Researcher: A tryptophan sits on the last strand of this target, an ABM domain-containing protein from Pseudomonadaceae, and a nanobody is modelled against that strand and the nearby helices. Both chains are numbered sequentially, without an antibody numbering scheme.

The target is: MQYAEEIHTAIRFAFDPERRQALLEGLAPRLAACLASHQGLLESSLEVGTDGDWLVQRSRWRSPQAAHQALGDGSCGAQLLGEAIWRYGARSVWFE

The starting nanobody is: EVQLVESGGGLVQAGGSLRLSCVASGIDYGLYFMAWYRQPPGNERDWVATIMSGITQYADSVKGRFTVSRDNAKNTLYLQMNSLEPEDTATYYCWDFILKIWGQGTLVTVSS

A model of the two together, with the target as the first chain:
């Protein structure tokens, strides 16, 4: 069953200051490109903490199924969420 | 309509184990972005564990004792709770991050 209702995801990456460059210059562009490759993505933006060590990838999706296609098992999104921690050193990845 | 239904709660002695289940209905995709929360009596709902496409994260108070997992063929999220302590007494809820819905909860009581 598919929902036709648009949904929003907000993925927060928290990190120590020494990891900021790796996340902003490494992870963020790859995640943006991955999400943009999916037709179900309607809007996307990156909010970067100016007084904190975090960033938030905000996305609007055509449906819950569209979000799962981009971020679910086997997708480039799923791989990048994992890499945020083990490759780029984020302390946490959190859906808001 | 999508619904989440928790089960597996009960009364257990300290040091014991329980496995909670959260069964999703009305979903034709996997349970990739899910969490467990708990609400101790008279307190706020606290985060316990998250599973996100194979990444698991745990609150410090449960690390090493609790394990979150899923079986997408059964649309079921699990929480294995070992070495239970009286402080683990709470109503446990599952949460779907994408749909932003809660289950109804299952009560766990850990006696000393």
């Amino acid at each position: 069953m598919q929902y036709a209702e648009e949904i929003h995801t907000a993925i927060r990456f928290a990190f120590d200051p020494e990891r900021r460059q790796a996340l902003l210059e490494g992870l963020a562009p790859r995640l943006a490109a991955c999400l943009a490759s999916h037709q179900g993505l309607l809007e996307s933006s990156l909010e970067v903490g100016t007084d904190g060590d975090w960033l938030v990838q905000r996305s609007r999706w055509r449906s819950p199924q569209a979000a799962h296609q981009a971020l679910g098992d086997g997708s480039c999104g799923a791989q990048l969420l994992g890499e945020a921690i083990w490759r780029y050193g984020a302390r946490s990845v959190w859906f808001e | 309509e999508v619904q989440l239904v928790e089960s597996g709660g009960g009364l257990v002695q300290a040091g014991g184990s329980l496995r909670l289940s959260c069964v999703a209905s009305g979903i034709d995709y996997g349970l990739y972005f899910m969490a467990w929360y708990r609400q101790p009596p008279g307190n706020e709902r606290d985060w316990v564990a998250t599973i996100m496409s194979g990444i698991t994260q745990y609150a410090d108070s449960v690390k090493g004792r609790f394990t979150v997992s899923r079986d997408n063929a059964k649309n079921t999220l699990y929480l294995q709770m070992n070495s239970l302590e009286p402080e683990d007494t709470a109503t446990y809820y599952c949460w779907d991050f994408i749909l932003k819905i809660w289950g109804q909860g299952t009560l766990v009581t850990v006696s000393s």

Modeller: The structures and every effect on binding come from prediction, not laboratory measurement.

Researcher: The first mutation is Ile55Asn in CDR2, where the isoleucine rests on the target's helical Leu81 and Gly82. Is the variant predicted to bind more strongly or more weakly than the start?

Modeller: More weakly, and the model cannot place it reliably. Asparagine is similar in size but polar, so this patch probably needs a hydrophobic partner.

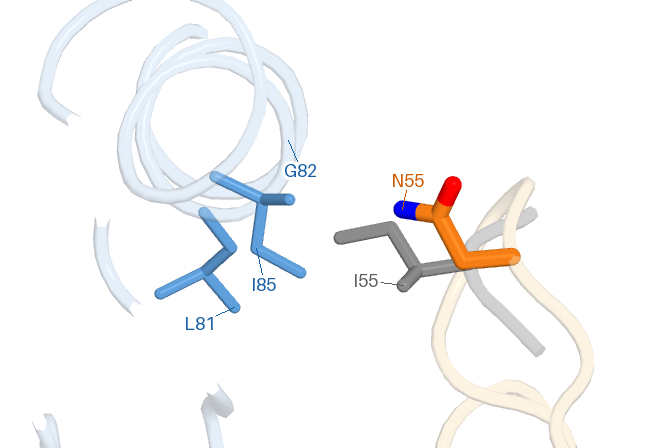
Ile55Asn beside target Leu81, Gly82 and Ile85, with the old side chain gray, the new one orange and target residues blue. Dashes in these pictures mark polar contacts in a single prediction; the description keeps to bonds found in a majority of the models.

Researcher: Take Met52Leu + Gly54Ser + Phe97Ile. Met52 lies against target Val93 and Phe95, Gly54 has no steady partner, and Phe97 in CDR3 meets Trp94 and Phe95. Does the modelled association become less stable?

Modeller: No, it stays about the same, so the starting design is kept. Leu52 retains both contacts, Ser54 grazes target Ala78, and Ile97 touches only Phe95. The strand seems to accept aliphatic replacements, though gains and losses could be cancelling.

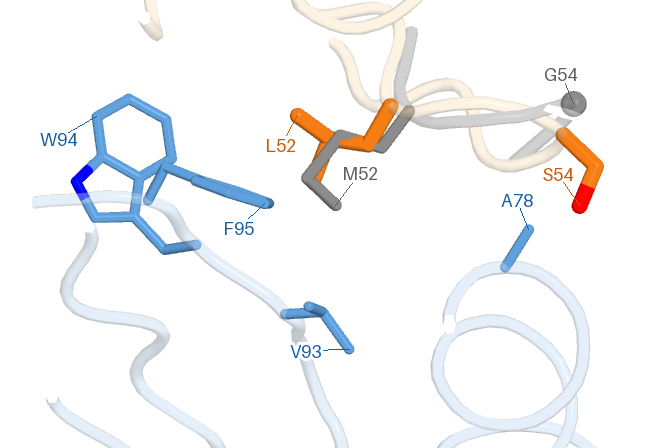
Met52Leu and Gly54Ser with target Ala78, Val93, Trp94 and Phe95.

Researcher: Consider Gly26Tyr + Asp28Leu + Ile55His. In CDR1, Gly26 makes no regular contact and Asp28 brushes target Gln2 and Gln65, while Ile55 covers Leu81 and Gly82. Does this raise, lower or preserve predicted binding?

Modeller: It lowers it sharply, leaving no dependable pose. Another polar residue at 55 is a plausible cause, but the CDR1 mutations may contribute.

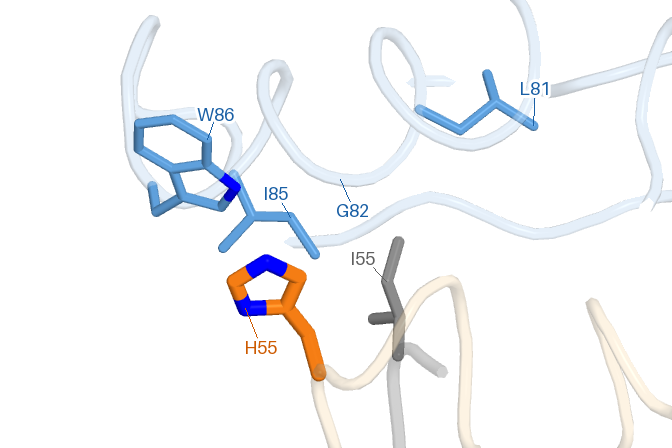
Ile55His near target Leu81, Gly82, Ile85 and Trp86.

Researcher: Does modelled binding survive Tyr32Asn + Ile55Glu intact? Tyr32 in CDR1 lies across target His68, Gly72 and Asp73, and Ile55 is on its helix patch.

Modeller: No, it weakens greatly, and the placement is uncertain. Burying glutamate's charge against the target's Leu81 would be costly, although this step cannot separate that from losing the tyrosine.

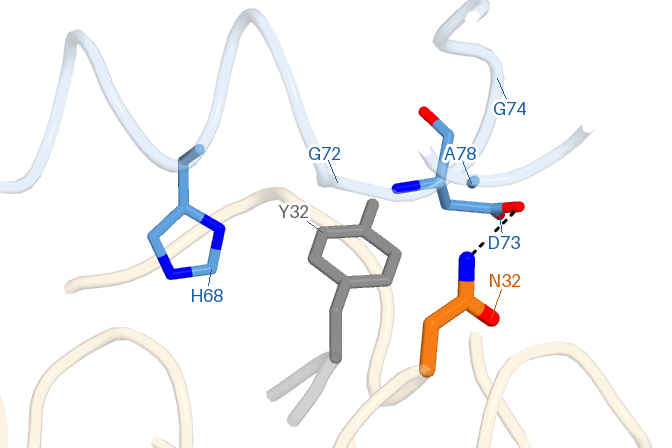
Tyr32Asn with target His68, Gly72, Asp73, Gly74 and Ala78.

Researcher: What happens to predicted affinity with Tyr32Arg alone, replacing that same ring on target His68, Gly72 and Asp73?

Modeller: It falls. Arginine could in principle pair with Asp73, but no trustworthy pose emerges to support that. A long, charged side chain may be hard to accommodate here.

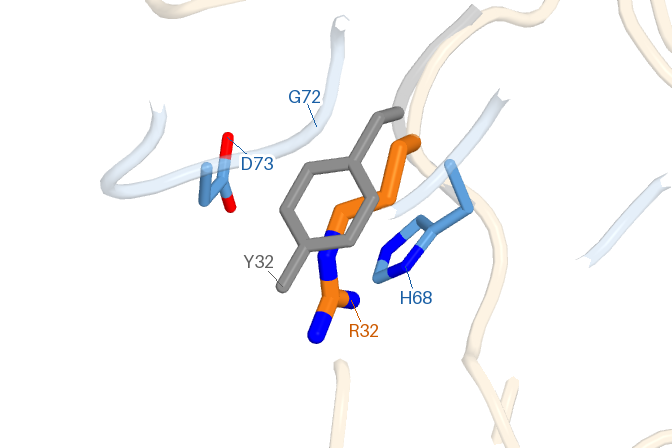
Tyr32Arg beside target His68, Gly72 and Asp73.

Researcher: Gln57 in CDR2 hydrogen-bonds to the backbone of target Val93. Is Gln57Lys expected to be a stronger or weaker binder than the best design so far?

Modeller: Weaker, with no settled binding position. Glutamine's amide can both donate and accept hydrogen bonds, which suits an exposed strand backbone. Lysine only donates and adds a charge, so it is probably a poor substitute.

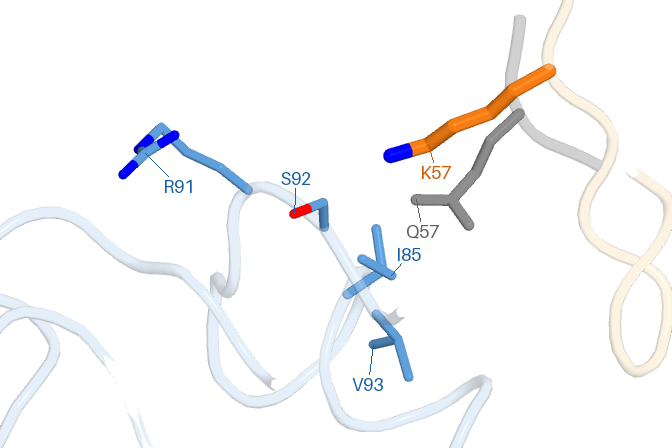
Gln57Lys near target Ile85, Arg91, Ser92 and Val93.

Researcher: Lys100 in CDR3 hydrogen-bonds to the backbone of target His8, on another strand. Does Lys100Asn make the computed association less stable?

Modeller: Yes, much less, and the model no longer docks it convincingly. Asparagine is shorter and uncharged, so the lysine's reach, its charge or both may matter.

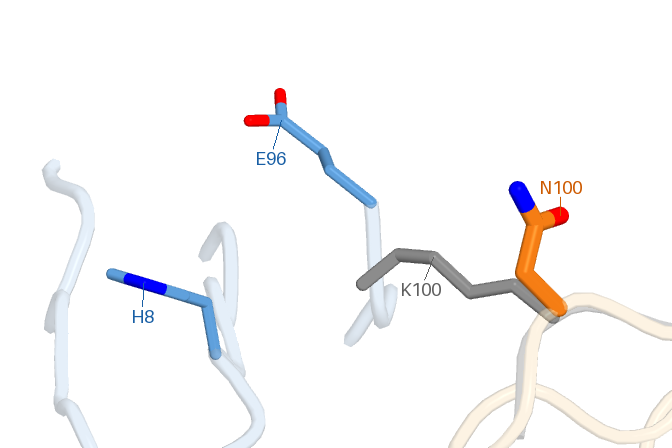
Lys100Asn near target His8 and Glu96, with the variant laid onto the earlier design's pose.

Researcher: Consider Tyr29Phe + Met52Leu. Tyr29 in CDR1 leans on target Pro64 and His68, and Met52 on Val93 and Phe95. What does the pair do to predicted binding?

Modeller: It raises it, and both mutations are carried forward. Phe29 keeps its partners and adds target Gln65, while Leu52 holds the same strand residues. Dropping a hydroxyl or fitting a less flexible side chain could help, but neither is tested alone.

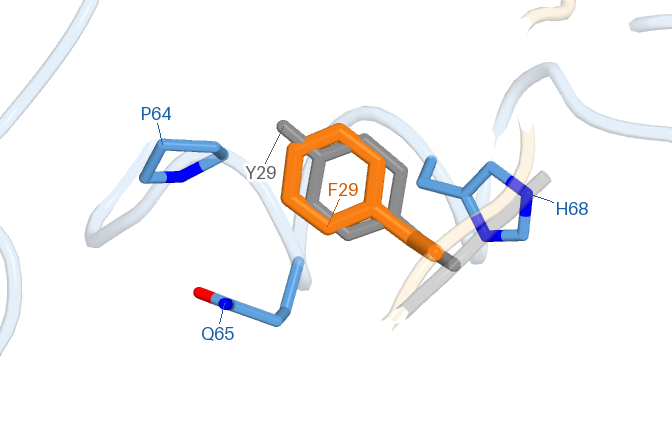
Tyr29Phe against target Pro64, Gln65 and His68.

Researcher: Does computed binding come through Leu52Tyr intact, with a ring replacing the leucine on target Val93 and Phe95?

Modeller: No, it weakens. Tyr52 keeps those contacts, reaches target Leu81 and hydrogen-bonds to the Val93 backbone. Elsewhere, however, binder Ser53 loses its hydrogen bond to Asp73, Ile55 leaves Ile85, and Phe97 leaves Trp94. The bulkier ring apparently gains its contacts at its neighbours' expense.

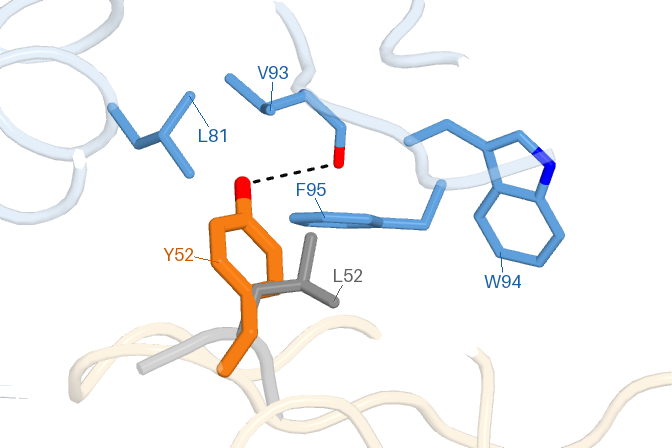
Leu52Tyr among target Leu81, Val93, Trp94 and Phe95.

Researcher: Tyr32 now touches target His68 and Asp73, Phe33 sits on Leu71, Gly72 and Phe95, and Gly54 skims Asp73. What happens to expected affinity with Tyr32Gly + Phe33Leu + Gly54Ser?

Modeller: It rises, making this the best design so far. Gly32 only grazes Asp73, Leu33 keeps Leu71 and Phe95, and Ser54 lightly meets target Ala78 and Gly82. Binder Ile98 loses Phe95. The contacts don't explain the gain; perhaps removing two rings lets CDR1 settle more comfortably, but no single mutation can be credited.

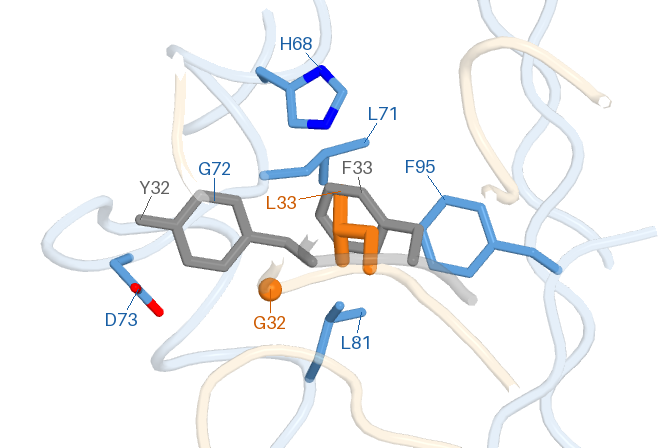
Phe33Leu and Tyr32Gly with target His68, Leu71, Gly72, Asp73, Leu81 and Phe95.

Researcher: In this design, Phe97 contacts only target Phe95. Is Phe97Ile predicted to be stronger or weaker?

Modeller: Stronger, and it is kept. Ile97 still meets Phe95, while binder Ile55 loses target Ile85, so added contacts are not the explanation. A compact, branched side chain may fit that ring better. The same mutation was part of an earlier neutral combination, so its benefit may depend on its surroundings.

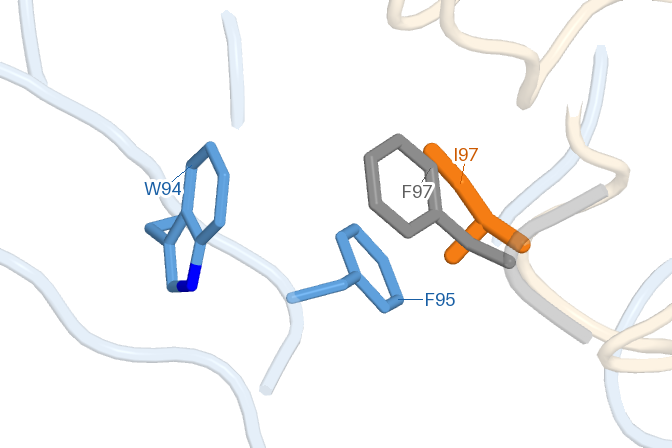
Phe97Ile beside target Trp94 and Phe95.

Researcher: Take Gly32Ala + Leu33Ile + Ile55Phe. Gly32 is just within reach of target Asp73, Leu33 rests on Leu71 and Phe95, and Ile55 now sits on Gly82 and Val93. Is the modelled association destabilized?

Modeller: Yes, severely. Ala32 brushes target His68, Ile33 keeps both partners, and Phe55 adds Leu81 and Ile85. Binder Leu31, Leu52 and Ser53 gain contacts, but Phe29 loses Gln65 and His68, and Leu52 loses Val93. That rearrangement suggests the larger ring shifts the binder, though the CDR1 mutations could share responsibility.

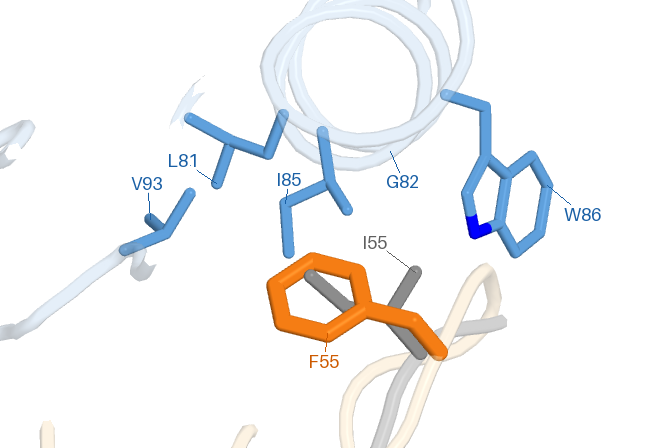
Ile55Phe with target Leu81, Gly82, Ile85, Trp86 and Val93.

Researcher: Consider Gly32Pro + Leu33Ile, again replacing the glycine near target Asp73 and the leucine on Leu71 and Phe95. Is predicted binding raised, lowered or preserved?

Modeller: Lowered. Pro32 lies against target His68 and Gly72, and Ile33 keeps the leucine's partners. Binder Ser53 trades its hydrogen bond to Asp73 for one to the Leu71 backbone. Proline's rigidity or isoleucine's branching next to the backbone may strain the loop. Both variants with Ile33 fare worse, but neither isolates it.

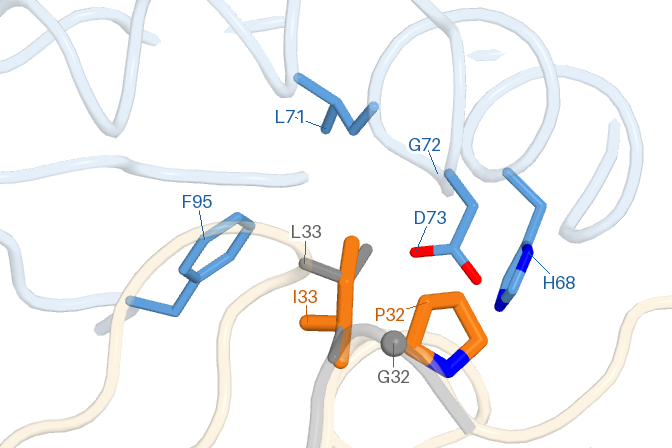
Leu33Ile and Gly32Pro near target His68, Leu71, Gly72, Asp73 and Phe95.

Researcher: Does modelled binding withstand Gln57Lys + Ile97Met? The glutamine bonds to the target's Val93 backbone, and the isoleucine touches Phe95.

Modeller: No, it weakens a great deal. Lys57 rests on target Ile85 without the backbone bond, and Met97 stays on Phe95. Binder Ser53 gains Ala78 and Lys100 bonds to the Glu96 backbone, but Ile55 loses Val93 and Ile98 loses Pro64. Since Gln57Lys was also unfavorable alone, the missing hydrogen bond is a likely contributor.

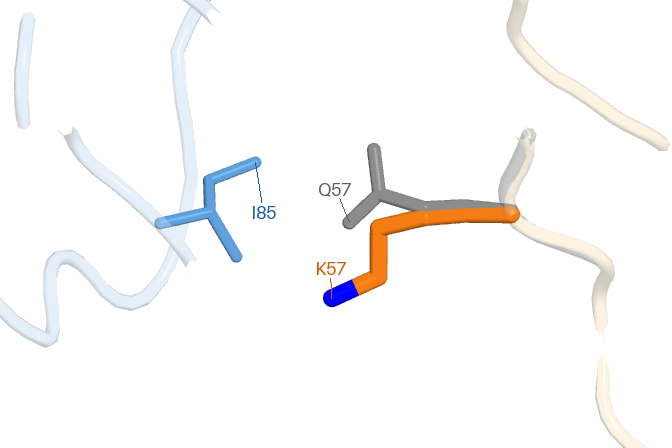
Gln57Lys beside target Ile85, with the old binder laid onto the new pose.

Researcher: What happens to computed affinity with Gly32Asn + Ile55Leu, changing the glycine beside target Asp73 and the isoleucine on Gly82 and Val93?

Modeller: It holds steady, so the best design so far stands. Asn32 hydrogen-bonds to target His68 and touches Gly72, Leu55 adds Ile85 and Trp86, and binder Ser53 bonds to the Leu71 backbone. The extra contacts bring no net gain. Leucine preserves the aliphatic character at 55, and tolerance of Asn32 here points toward glutamate in the earlier Tyr32Asn + Ile55Glu result, though the background differs.

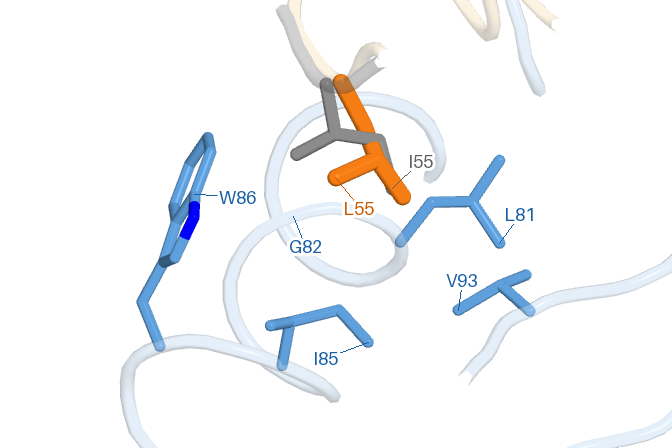
Ile55Leu against target Leu81, Gly82, Ile85, Trp86 and Val93.

Researcher: Ile97 rests on target Phe95, and Lys100 bonds to the His8 backbone. Is Ile97Ser + Lys100Arg a stronger or weaker binder in the predictions?

Modeller: Far weaker, with no reliable pose. Serine removes hydrophobic cover from Phe95, while arginine keeps the charge but changes the size and geometry of the hydrogen-bond donor. Either could be responsible.

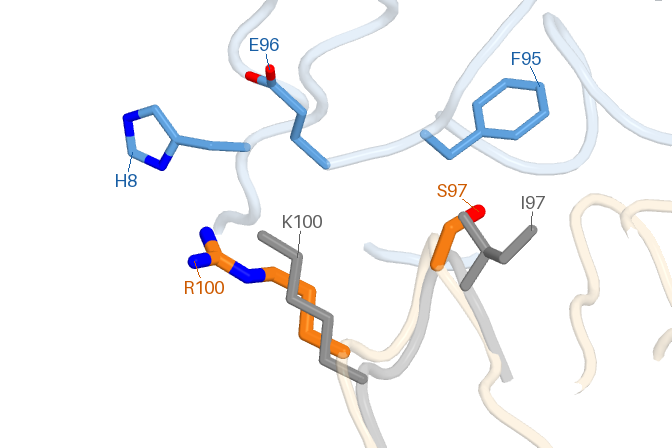
Lys100Arg and Ile97Ser near target His8, Phe95 and Glu96.

Researcher: Phe29 contacts target Gln65 and His68, and Leu99 in CDR3 contacts Pro64. Does Phe29Tyr + Leu99Tyr make the predicted association less stable?

Modeller: No, stability is about the same, and the pair is not adopted. Tyr29 keeps His68 but loses Gln65, and Tyr99 stays on Pro64. These positions seem to have room for tyrosine, which also cautions against crediting Phe29 alone for the earlier gain.

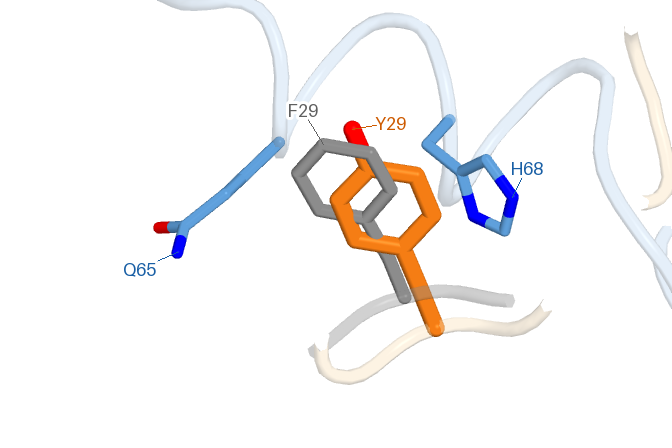
Phe29Tyr beside target Gln65 and His68.

Researcher: Consider Leu33Arg, where the leucine sits against target Leu71 and Phe95. Does it raise, lower or preserve expected binding?

Modeller: It lowers it drastically, and the model cannot settle on a pose. Arginine would bring a charge between two hydrophobic side chains, probably with nothing to offset the cost of shedding its water.

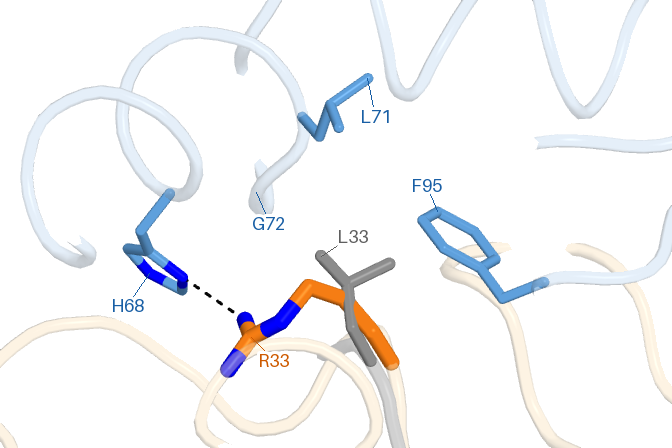
Leu33Arg among target His68, Leu71, Gly72 and Phe95.

Researcher: Which design comes out best overall?

Modeller: The one carrying Tyr29Phe + Tyr32Gly + Phe33Leu + Met52Leu + Gly54Ser + Phe97Ile. It is predicted to bind far better than the start, and its interface is modelled with confidence.

Its sequence is: EVQLVESGGGLVQAGGSLRLSCVASGIDFGLGLMAWYRQPPGNERDWVATILSSITQYADSVKGRFTVSRDNAKNTLYLQMNSLEPEDTATYYCWDIILKIWGQGTLVTVSS

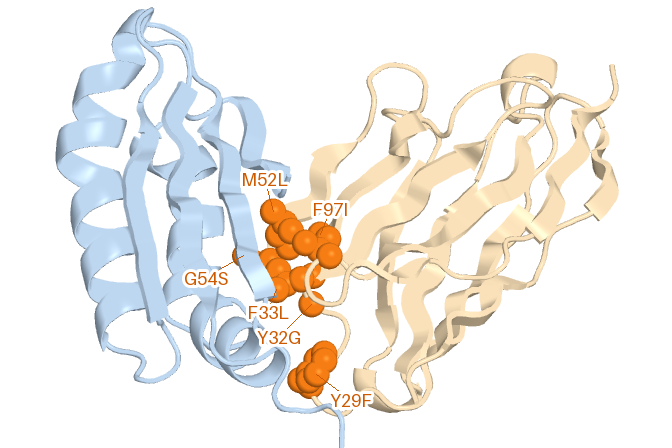
The whole final complex, with the target pale blue, the binder pale orange and side chains that differ from the start as orange spheres.

Researcher: What does this target want from a binder?

Modeller: The predictions favor moderately sized aliphatic side chains around the target's Phe95. Binder Leu33, Leu52 and Ile97 all meet that ring, with Leu33 also reaching Leu71 and Leu52 reaching Val93. Position 55 suits isoleucine, or apparently leucine, against Gly82 and Val93. Framework Trp47 covers target Trp94, while Phe29, Ile98 and Leu99 line the helix from Pro64 to His68. Position 32 needs no ring, and glycine serves in the best design.

Around that core, they favor keeping Gln57 and Lys100 for their hydrogen bonds to the target's Val93 and His8 backbones. Target Asp73 takes hydrogen bonds from binder Ser53 and Asn72 and a salt bridge from Arg70, though those positions are never varied.

They disfavor arginine at binder positions 32 and 33, polar residues at 55, tyrosine at 52, lysine at 57 and asparagine at 100. Phenylalanine at 55, isoleucine at 33 and serine at 97 are suspect, but appear only in combinations. Overall, they favor side chains that fit without displacing their neighbours over those that simply touch more of the target.